# Antibody Fv designs against a Sphingobium polymerase nucleotidyl transferase domain-containing protein

Target sequence: MTREEAIARIKPHEAELRAAGITSLALFGSVARGEARADSDVDLMCEIDSNSRMGLLEFIGVQLQLADFMQNPVDLVERAAMRPRIRAAAESDMVAIF

Starting Fv, with heavy (HC) and light (LC) chains each numbered sequentially: VH: EVQLLESGGGLVQPGGSLRLSCAASGFAINRYYMMWVRQAPGKGLEWVSGIHGSRGSTVYADSVKGRFTISRDNSKNTLYLQMNSLRAEDTAVYYCAYYYINRDSGTPGWIWGQGTMVTVSS VL: DIQMTQSPSTLSASVGDRVTITCRASQSIYSHLAWYQQKPGKAPKLLIYKASTLQSGVPSRFSGSGSGTEFTLTISSLQPDDFATYYCQQDYDLITFGQGTKVEIK

The predicted pose of the binder on its target:
Amino acid sequence: MTREEAIARIKPHEAELRAAGITSLALFGSVARGEARADSDVDLMCEIDSNSRMGLLEFIGVQLQLADFMQNPVDLVERAAMRPRIRAAAESDMVAIF
Amino acid sequence: EVQLLESGGGLVQPGGSLRLSCAASGFAINRYYMMWVRQAPGKGLEWVSGIHGSRGSTVYADSVKGRFTISRDNSKNTLYLQMNSLRAEDTAVYYCAYYYINRDSGTPGWIWGQGTMVTVSS
Amino acid sequence: DIQMTQSPSTLSASVGDRVTITCRASQSIYSHLAWYQQKPGKAPKLLIYKASTLQSGVPSRFSGSGSGTEFTLTISSLQPDDFATYYCQQDYDLITFGQGTKVEIK
């Protein structure tokens, strides 16, 4: 999965994702760096509206929907929940989708 | 057809260990949220642990944190629950389950296994 | 953990009765609540999610209401198939279930 293909698959769903409470979404990791293999997972980092009050199953549901849009396994992480060193590394590589 | 088959239950003494297995067929376990839920005899349901995402992020109930470990083997399509330092209050039927979103309706759903019994007693 | 308390623990009713089951959370869970039906020897079946949204294939006599800390499952006209144990479940902070409400034939 190329970086450009990943963006193209997700971008049309921006309104739906924002309605679910996602305020930003970015690629990071091997896909964002242009180093992905065909079997590479897609790493996504999001921010969640502080007013959305998203529960565990709601968050998992968004991750499942993203995997469906991508036709590829994904990992979704919330930026605020990342450990600082890992977050800094992800932010240095990230490519914003919205 | 989707199936979940639990195994590995049995009788164990307090302080002992067991490993539960859940063999899945009809879907790939790394594409869904897999979990363990238990039910003590005559009692209600208690969520125990879950694993999700392609990297396998894990979550635990406070009652089992530090004692139980959820894991999966994607090549065998099998979910595991390693249970250590077992206590009498861990006695229950343990269910394997997964969470999904129906593609046609967009609604959530669960598929549950039939359960495996764990008895912790002296 | 967020404590979920159901009432009553057991309820006796006749076919055709209106049945109401209450679930209380120890802190606000907003609308992150589901209702399940379980029959002996069977896995739980999802009835309601997001407090009030009826799952596909569940009869319309089932309804859910509430938000915050107080939630209600209502069966408008009890049918023979509805004698079962009912659980509420929150997923706002981890996952916890209520202790269950057994609906029995009067």

All structures and binding changes described here are computational predictions, not laboratory measurements.

## Design 1

HC Ile101→Ser/LC His32→Asp underperforms the starting Fv in silico. Originally, HC Ile101 in CDR-H3 rests against target Gly61, while LC His32 in CDR-L1 hydrogen-bonds to the target's Arg53 backbone and contacts its Met54, Gly55 and Glu58. Both replacements offer less packing surface, which may matter, but the variant has no reliable binding pose to confirm this. The start remains the current lead.

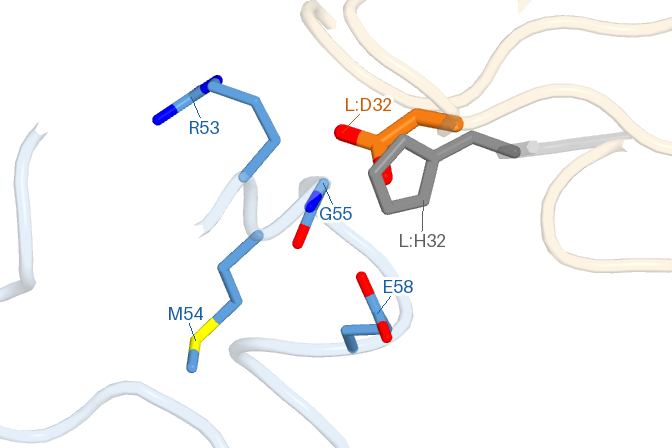
LC His32→Asp, with the old side chain in gray, the new one in orange, and target Arg53, Met54, Gly55 and Glu58 in blue. Each close-up shows one of several predicted models, with close polar atoms joined by dashes; the text goes by what most predictions agree on, which may be fewer bonds.

## Design 2

With HC Tyr99→Ala/LC Tyr92→Phe, computed binding goes down. HC Tyr99 in CDR-H3 lies against the target's helical Leu57 and Leu64, whereas LC Tyr92 in CDR-L3 only grazes the target. No dependable pose emerges. Removing an aromatic ring from the leucines seems costlier than removing a peripheral hydroxyl, though the swaps are not tested separately.

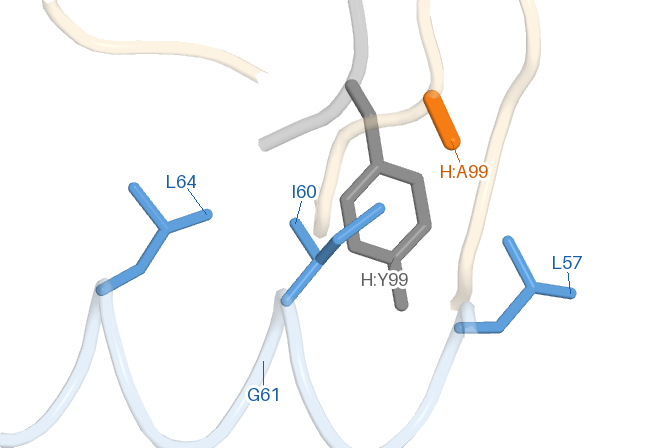
HC Tyr99→Ala beside target Leu57, Ile60, Gly61 and Leu64.

## Design 3

HC Arg31→Phe/LC Gln89→Arg leaves computed binding about level. In CDR-H1, HC Arg31 only brushes target Leu64 and Asn72, but the phenylalanine settles against target Ala67, Gln71, Asn72 and Pro73. LC position 89 stays at the fringe of target Leu57. Contacts lost elsewhere, including HC Tyr33 with target Leu57 and HC His52 with target Ile60, may offset the new packing. The pair is not kept.

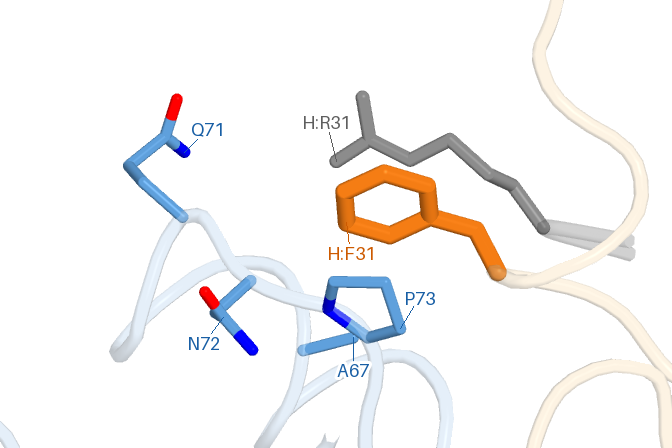
HC Arg31→Phe with target Ala67, Gln71, Asn72 and Pro73.

## Design 4

HC Arg31→Thr/LC Gln89→Phe is computed to be unfavorable. Neither original residue makes more than glancing contact with the target, and the variant cannot be placed with confidence, so the contacts do not explain the decline.

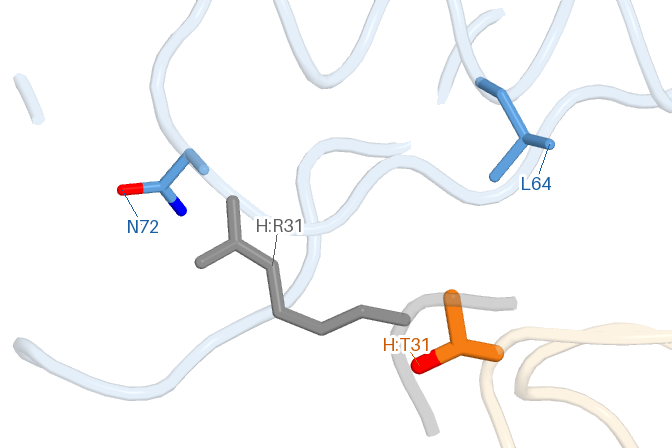
HC Arg31→Thr near target Leu64 and Asn72.

## Design 5

The modelled interaction gets weaker with HC His52→Leu/LC Asp91→Ile. In the current lead, HC His52 in CDR-H2 touches target Ile60 and hydrogen-bonds to target Gln63. LC Asp91 in CDR-L3 hydrogen-bonds to the backbone of target Leu56 and Leu57. Aliphatic side chains cannot form hydrogen bonds, so either swap could leave a polar partner unsatisfied, although the new pose is too uncertain to tell.

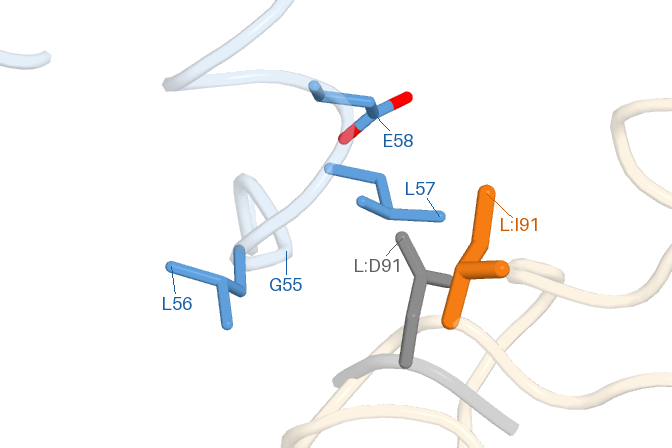
LC Asp91→Ile beside target Gly55, Leu56, Leu57 and Glu58.

## Design 6

HC Asn30→Arg/HC Gly53→Thr outperforms the start in silico and becomes the current lead. HC Asn30 in CDR-H1 has no stable target contact, whereas the longer, positive arginine forms a salt bridge with Asp41 in a target loop. In CDR-H2, HC Thr53 gives up the glycine's faint contacts. Elsewhere, HC Tyr32 gains packing on target Leu64, while HC Tyr33 and HC His52 lose some of theirs. The salt bridge is a plausible source of the gain, but the threonine could also help by shaping its loop.

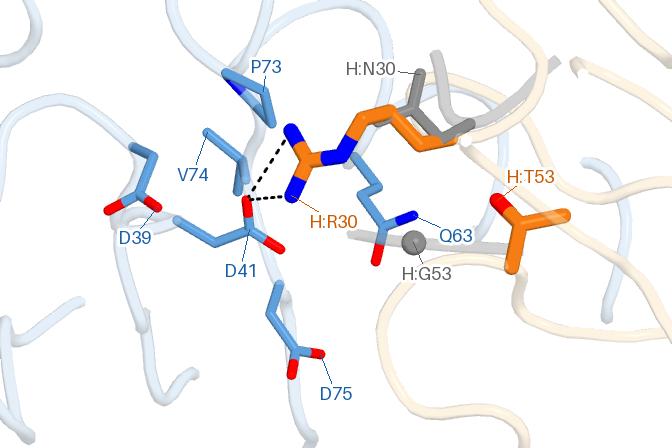
HC Asn30→Arg/HC Gly53→Thr with target Asp39, Asp41, Gln63, Pro73, Val74 and Asp75.

## Design 7

For HC Arg55→Pro/LC Lys50→Ile, computed binding goes down sharply. In the current lead, HC Arg55 in CDR-H2 forms a salt bridge with Asp75 on a target strand and also contacts target Val77. LC Lys50 in CDR-L2 pairs with target Glu58. The variant lacks a credible pose. Removing both positive charges may be responsible, and proline could additionally distort CDR-H2.

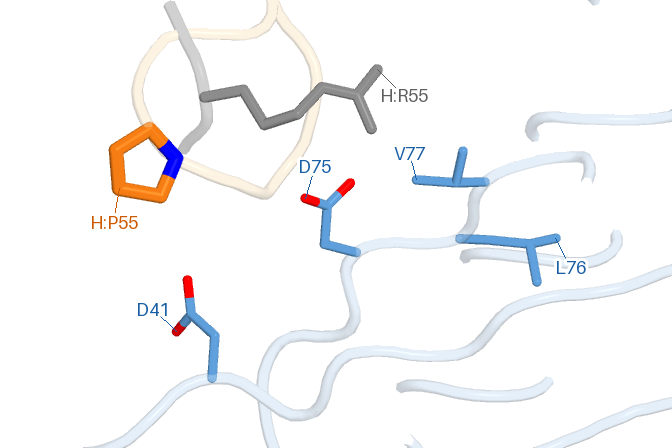
HC Arg55→Pro near target Asp41, Asp75, Leu76 and Val77.

## Design 8

HC His52→Asn/HC Tyr99→Trp is superior by the score and takes over as the current lead. HC position 52 remains polar, trading a hydrogen bond to target Gln63 for one to target Asp75. HC Trp99 keeps the tyrosine's packing against target Leu57 and Ile60 and adds a hydrogen bond to that leucine's backbone. An indole seems well suited here, since it can cover hydrophobic side chains while donating to a carbonyl, but the credit belongs to the pair.

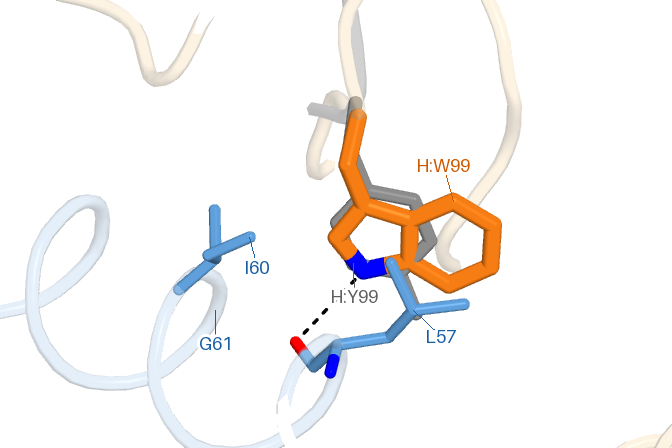
HC Tyr99→Trp with target Leu57, Ile60 and Gly61.

## Design 9

LC Gln89→Met/LC Asp91→Leu underperforms by a wide margin in silico. LC Gln89 is marginal to the interface, but LC Asp91 in the current lead contacts target Gly55 and hydrogen-bonds to the backbone of target Leu56 and Leu57. No reliable pose is found. As with isoleucine in design 5, a nonpolar side chain probably cannot replace a carboxylate that accepts backbone hydrogen bonds.

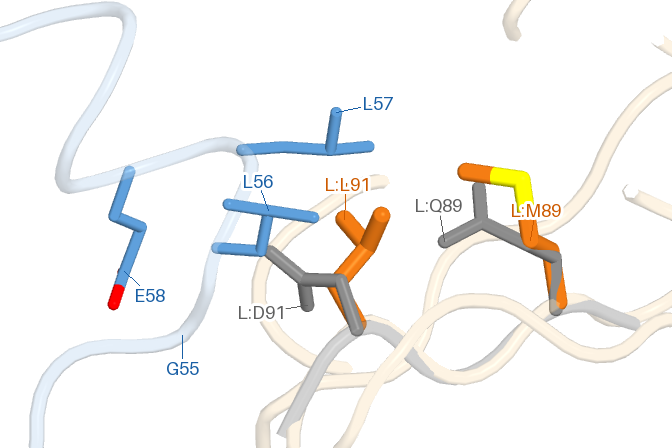
LC Gln89→Met/LC Asp91→Leu laid onto the earlier design's pose, with target Gly55, Leu56, Leu57 and Glu58.

## Design 10

HC Tyr32→Asp/LC Asp91→Tyr makes the modelled interaction much weaker. The first swap puts a charge where a CDR-H1 ring lay against target Leu64. The second puts a bulky ring where the short aspartate met the backbone of target Leu56 and Leu57. Either mismatch could account for the result, and the pose is too poorly defined to separate them.

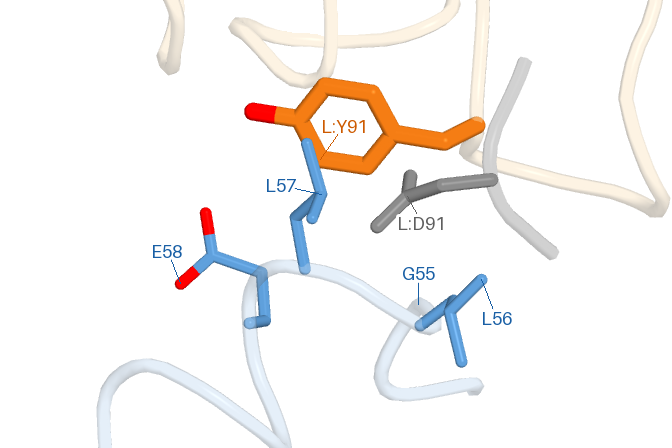
LC Asp91→Tyr beside target Gly55, Leu56, Leu57 and Glu58.

## Design 11

HC Tyr100→Arg/HC Ile101→Thr is inferior to the current lead by the score. HC Ile101 had packed against target Gly61 and Leu64, with HC Tyr100 skimming the same leucine, and neither replacement holds a steady contact. The pose shifts: HC Arg31 gains a salt bridge to target Asp68, but HC Arg30 loses its bridge to target Asp41 and HC Tyr32 leaves target Leu64. Together with design 1, this suggests that HC position 101 prefers a hydrophobic side chain.

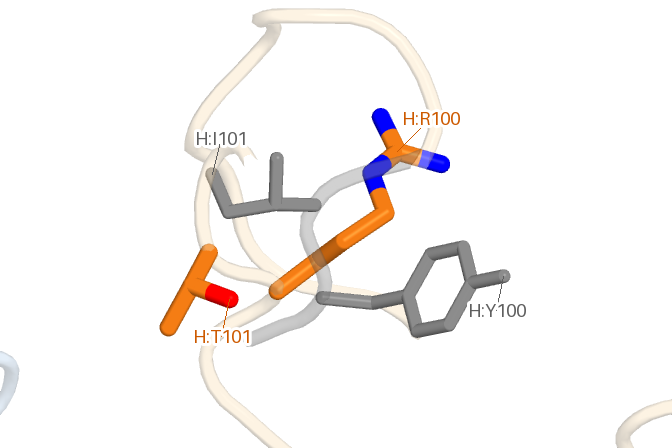
HC Tyr100→Arg/HC Ile101→Thr, with the old binder laid onto the new pose and no target residue close enough to draw.

## Design 12

Computed binding goes up with HC Gly56→Ser/LC Tyr92→Asp, making this design the current lead. HC position 56 has no lasting target contact before or after. LC Tyr92 had packed against and hydrogen-bonded to target Arg53, and the aspartate forms a salt bridge with it instead. Charge pairing with this loop arginine may explain the gain, though other contacts change too. HC Arg30 adds contacts with target Asp39 and Pro73, HC Tyr33 reaches target Leu56, and HC Arg55 loses its salt bridge to target Asp75.

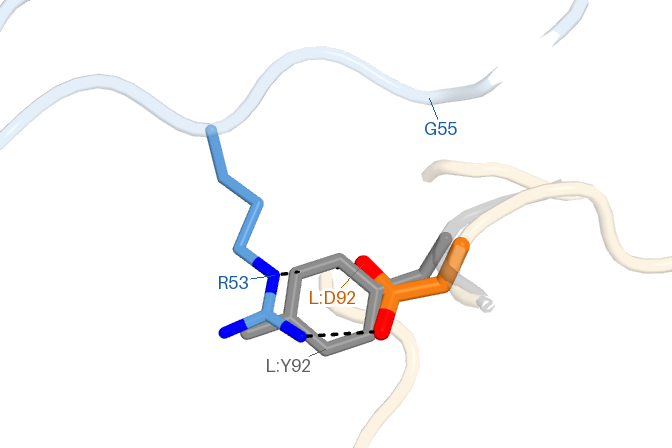
LC Tyr92→Asp with target Arg53 and Gly55.

## Design 13

HC Arg31→Lys/LC His32→Asp performs about as well as the current lead in silico and is not adopted. HC Lys31 preserves the arginine's salt bridge to target Asp68 and replaces a hydrogen bond to the target's Leu64 backbone with packing on its Leu64 and Ala67. LC Asp32 loses the histidine's contacts with target Arg53, Met54 and Gly55 and sits near the like-charged target Glu58. The contacts do not explain why this costs so little, but the result cautions against blaming design 1 on this swap alone.

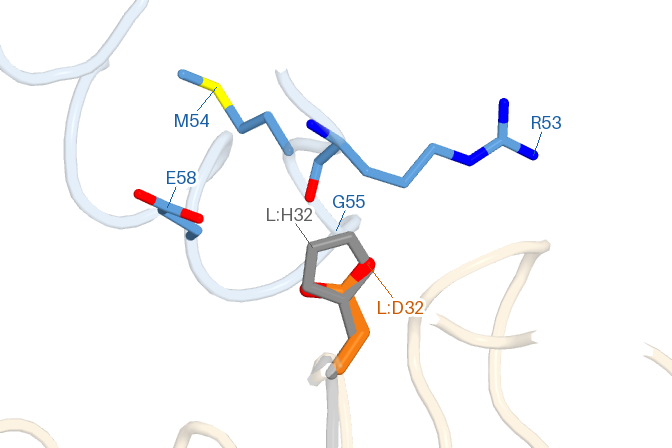
LC His32→Asp with target Arg53, Met54, Gly55 and Glu58.

## Design 14

HC Arg31→Lys/HC Gly109→Thr is computed to be unfavorable. HC Lys31 makes the same contacts as in design 13, which points suspicion at the other swap. HC position 109 has no steady target contact with either residue, yet neighboring HC Trp110 loses its packing on target Leu57. The glycine may permit a CDR-H3 conformation that positions this tryptophan.

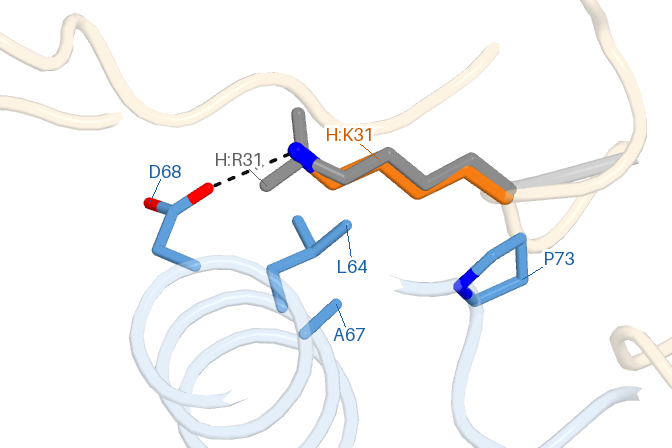
HC Arg31→Lys with target Leu64, Ala67, Asp68 and Pro73.

## Design 15

With HC Tyr33→Phe/LC Asp91→Pro, the modelled interaction gets far weaker. HC Phe33 retains the tyrosine's packing against target Leu56 and Ile60. LC Pro91 keeps a backbone-to-backbone hydrogen bond with target Leu56 and still touches target Leu57, but loses the aspartate's other hydrogen bonds to both. The salt bridges from LC Lys50 to target Glu58 and from LC Asp92 to target Arg53 also disappear, making the proline the likelier cause.

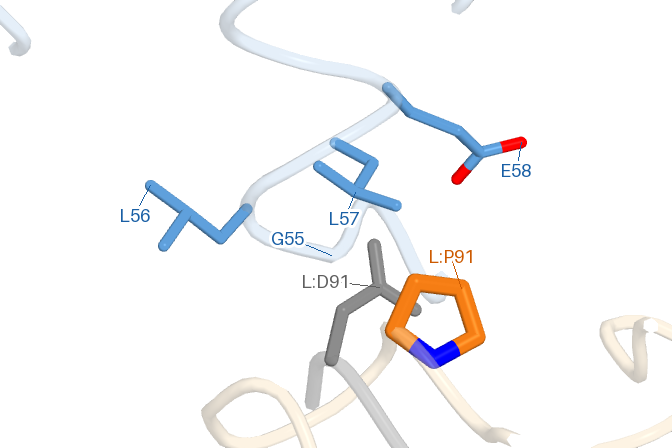
LC Asp91→Pro beside target Gly55, Leu56, Leu57 and Glu58.

## Final design and target preferences

Design 12 is the best overall, with a confidently modelled interface and far stronger predicted binding than the start. It carries HC Asn30→Arg/HC His52→Asn/HC Gly53→Thr/HC Gly56→Ser/HC Tyr99→Trp/LC Tyr92→Asp.

Final sequence: VH: EVQLLESGGGLVQPGGSLRLSCAASGFAIRRYYMMWVRQAPGKGLEWVSGINTSRSSTVYADSVKGRFTISRDNSKNTLYLQMNSLRAEDTAVYYCAYWYINRDSGTPGWIWGQGTMVTVSS VL: DIQMTQSPSTLSASVGDRVTITCRASQSIYSHLAWYQQKPGKAPKLLIYKASTLQSGVPSRFSGSGSGTEFTLTISSLQPDDFATYYCQQDDDLITFGQGTKVEIK

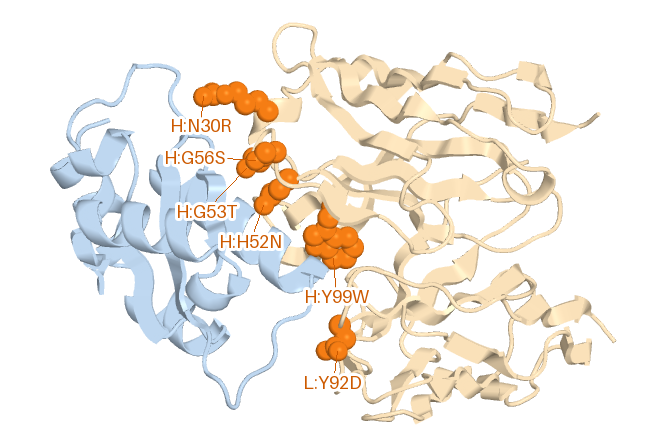
The final complex, with the target in pale blue, the binder in pale orange and side chains that differ from the start as orange spheres.

The predictions favor aromatic and aliphatic cover for the target's helical Leu56, Leu57, Ile60 and Leu64, supplied by HC Tyr32, Tyr33, Trp99, Ile101 and Trp110 and by LC Ile95. They also favor small hydrogen-bonding residues beside this patch. LC Asp91 engages the backbone of target Leu56 and Leu57, and in the final model HC Asn52 bonds to target Gln63 and HC Thr53 to the backbone of target Val74.

Around the edge, the preferred designs match charges. HC Arg30 meets target Asp41, HC Arg31 and Arg103 meet target Asp68, LC Lys50 meets target Glu58, and LC Asp92 meets target Arg53.

The clearest change to avoid is replacing LC Asp91, since every design with isoleucine, leucine, tyrosine or proline there loses predicted binding. The models also argue against small or charged residues over the hydrophobic patch and, more tentatively, against replacing HC Gly109 or pairing proline at HC position 55 with the loss of LC Lys50. Because all swaps are made in pairs, each single-position preference remains an inference.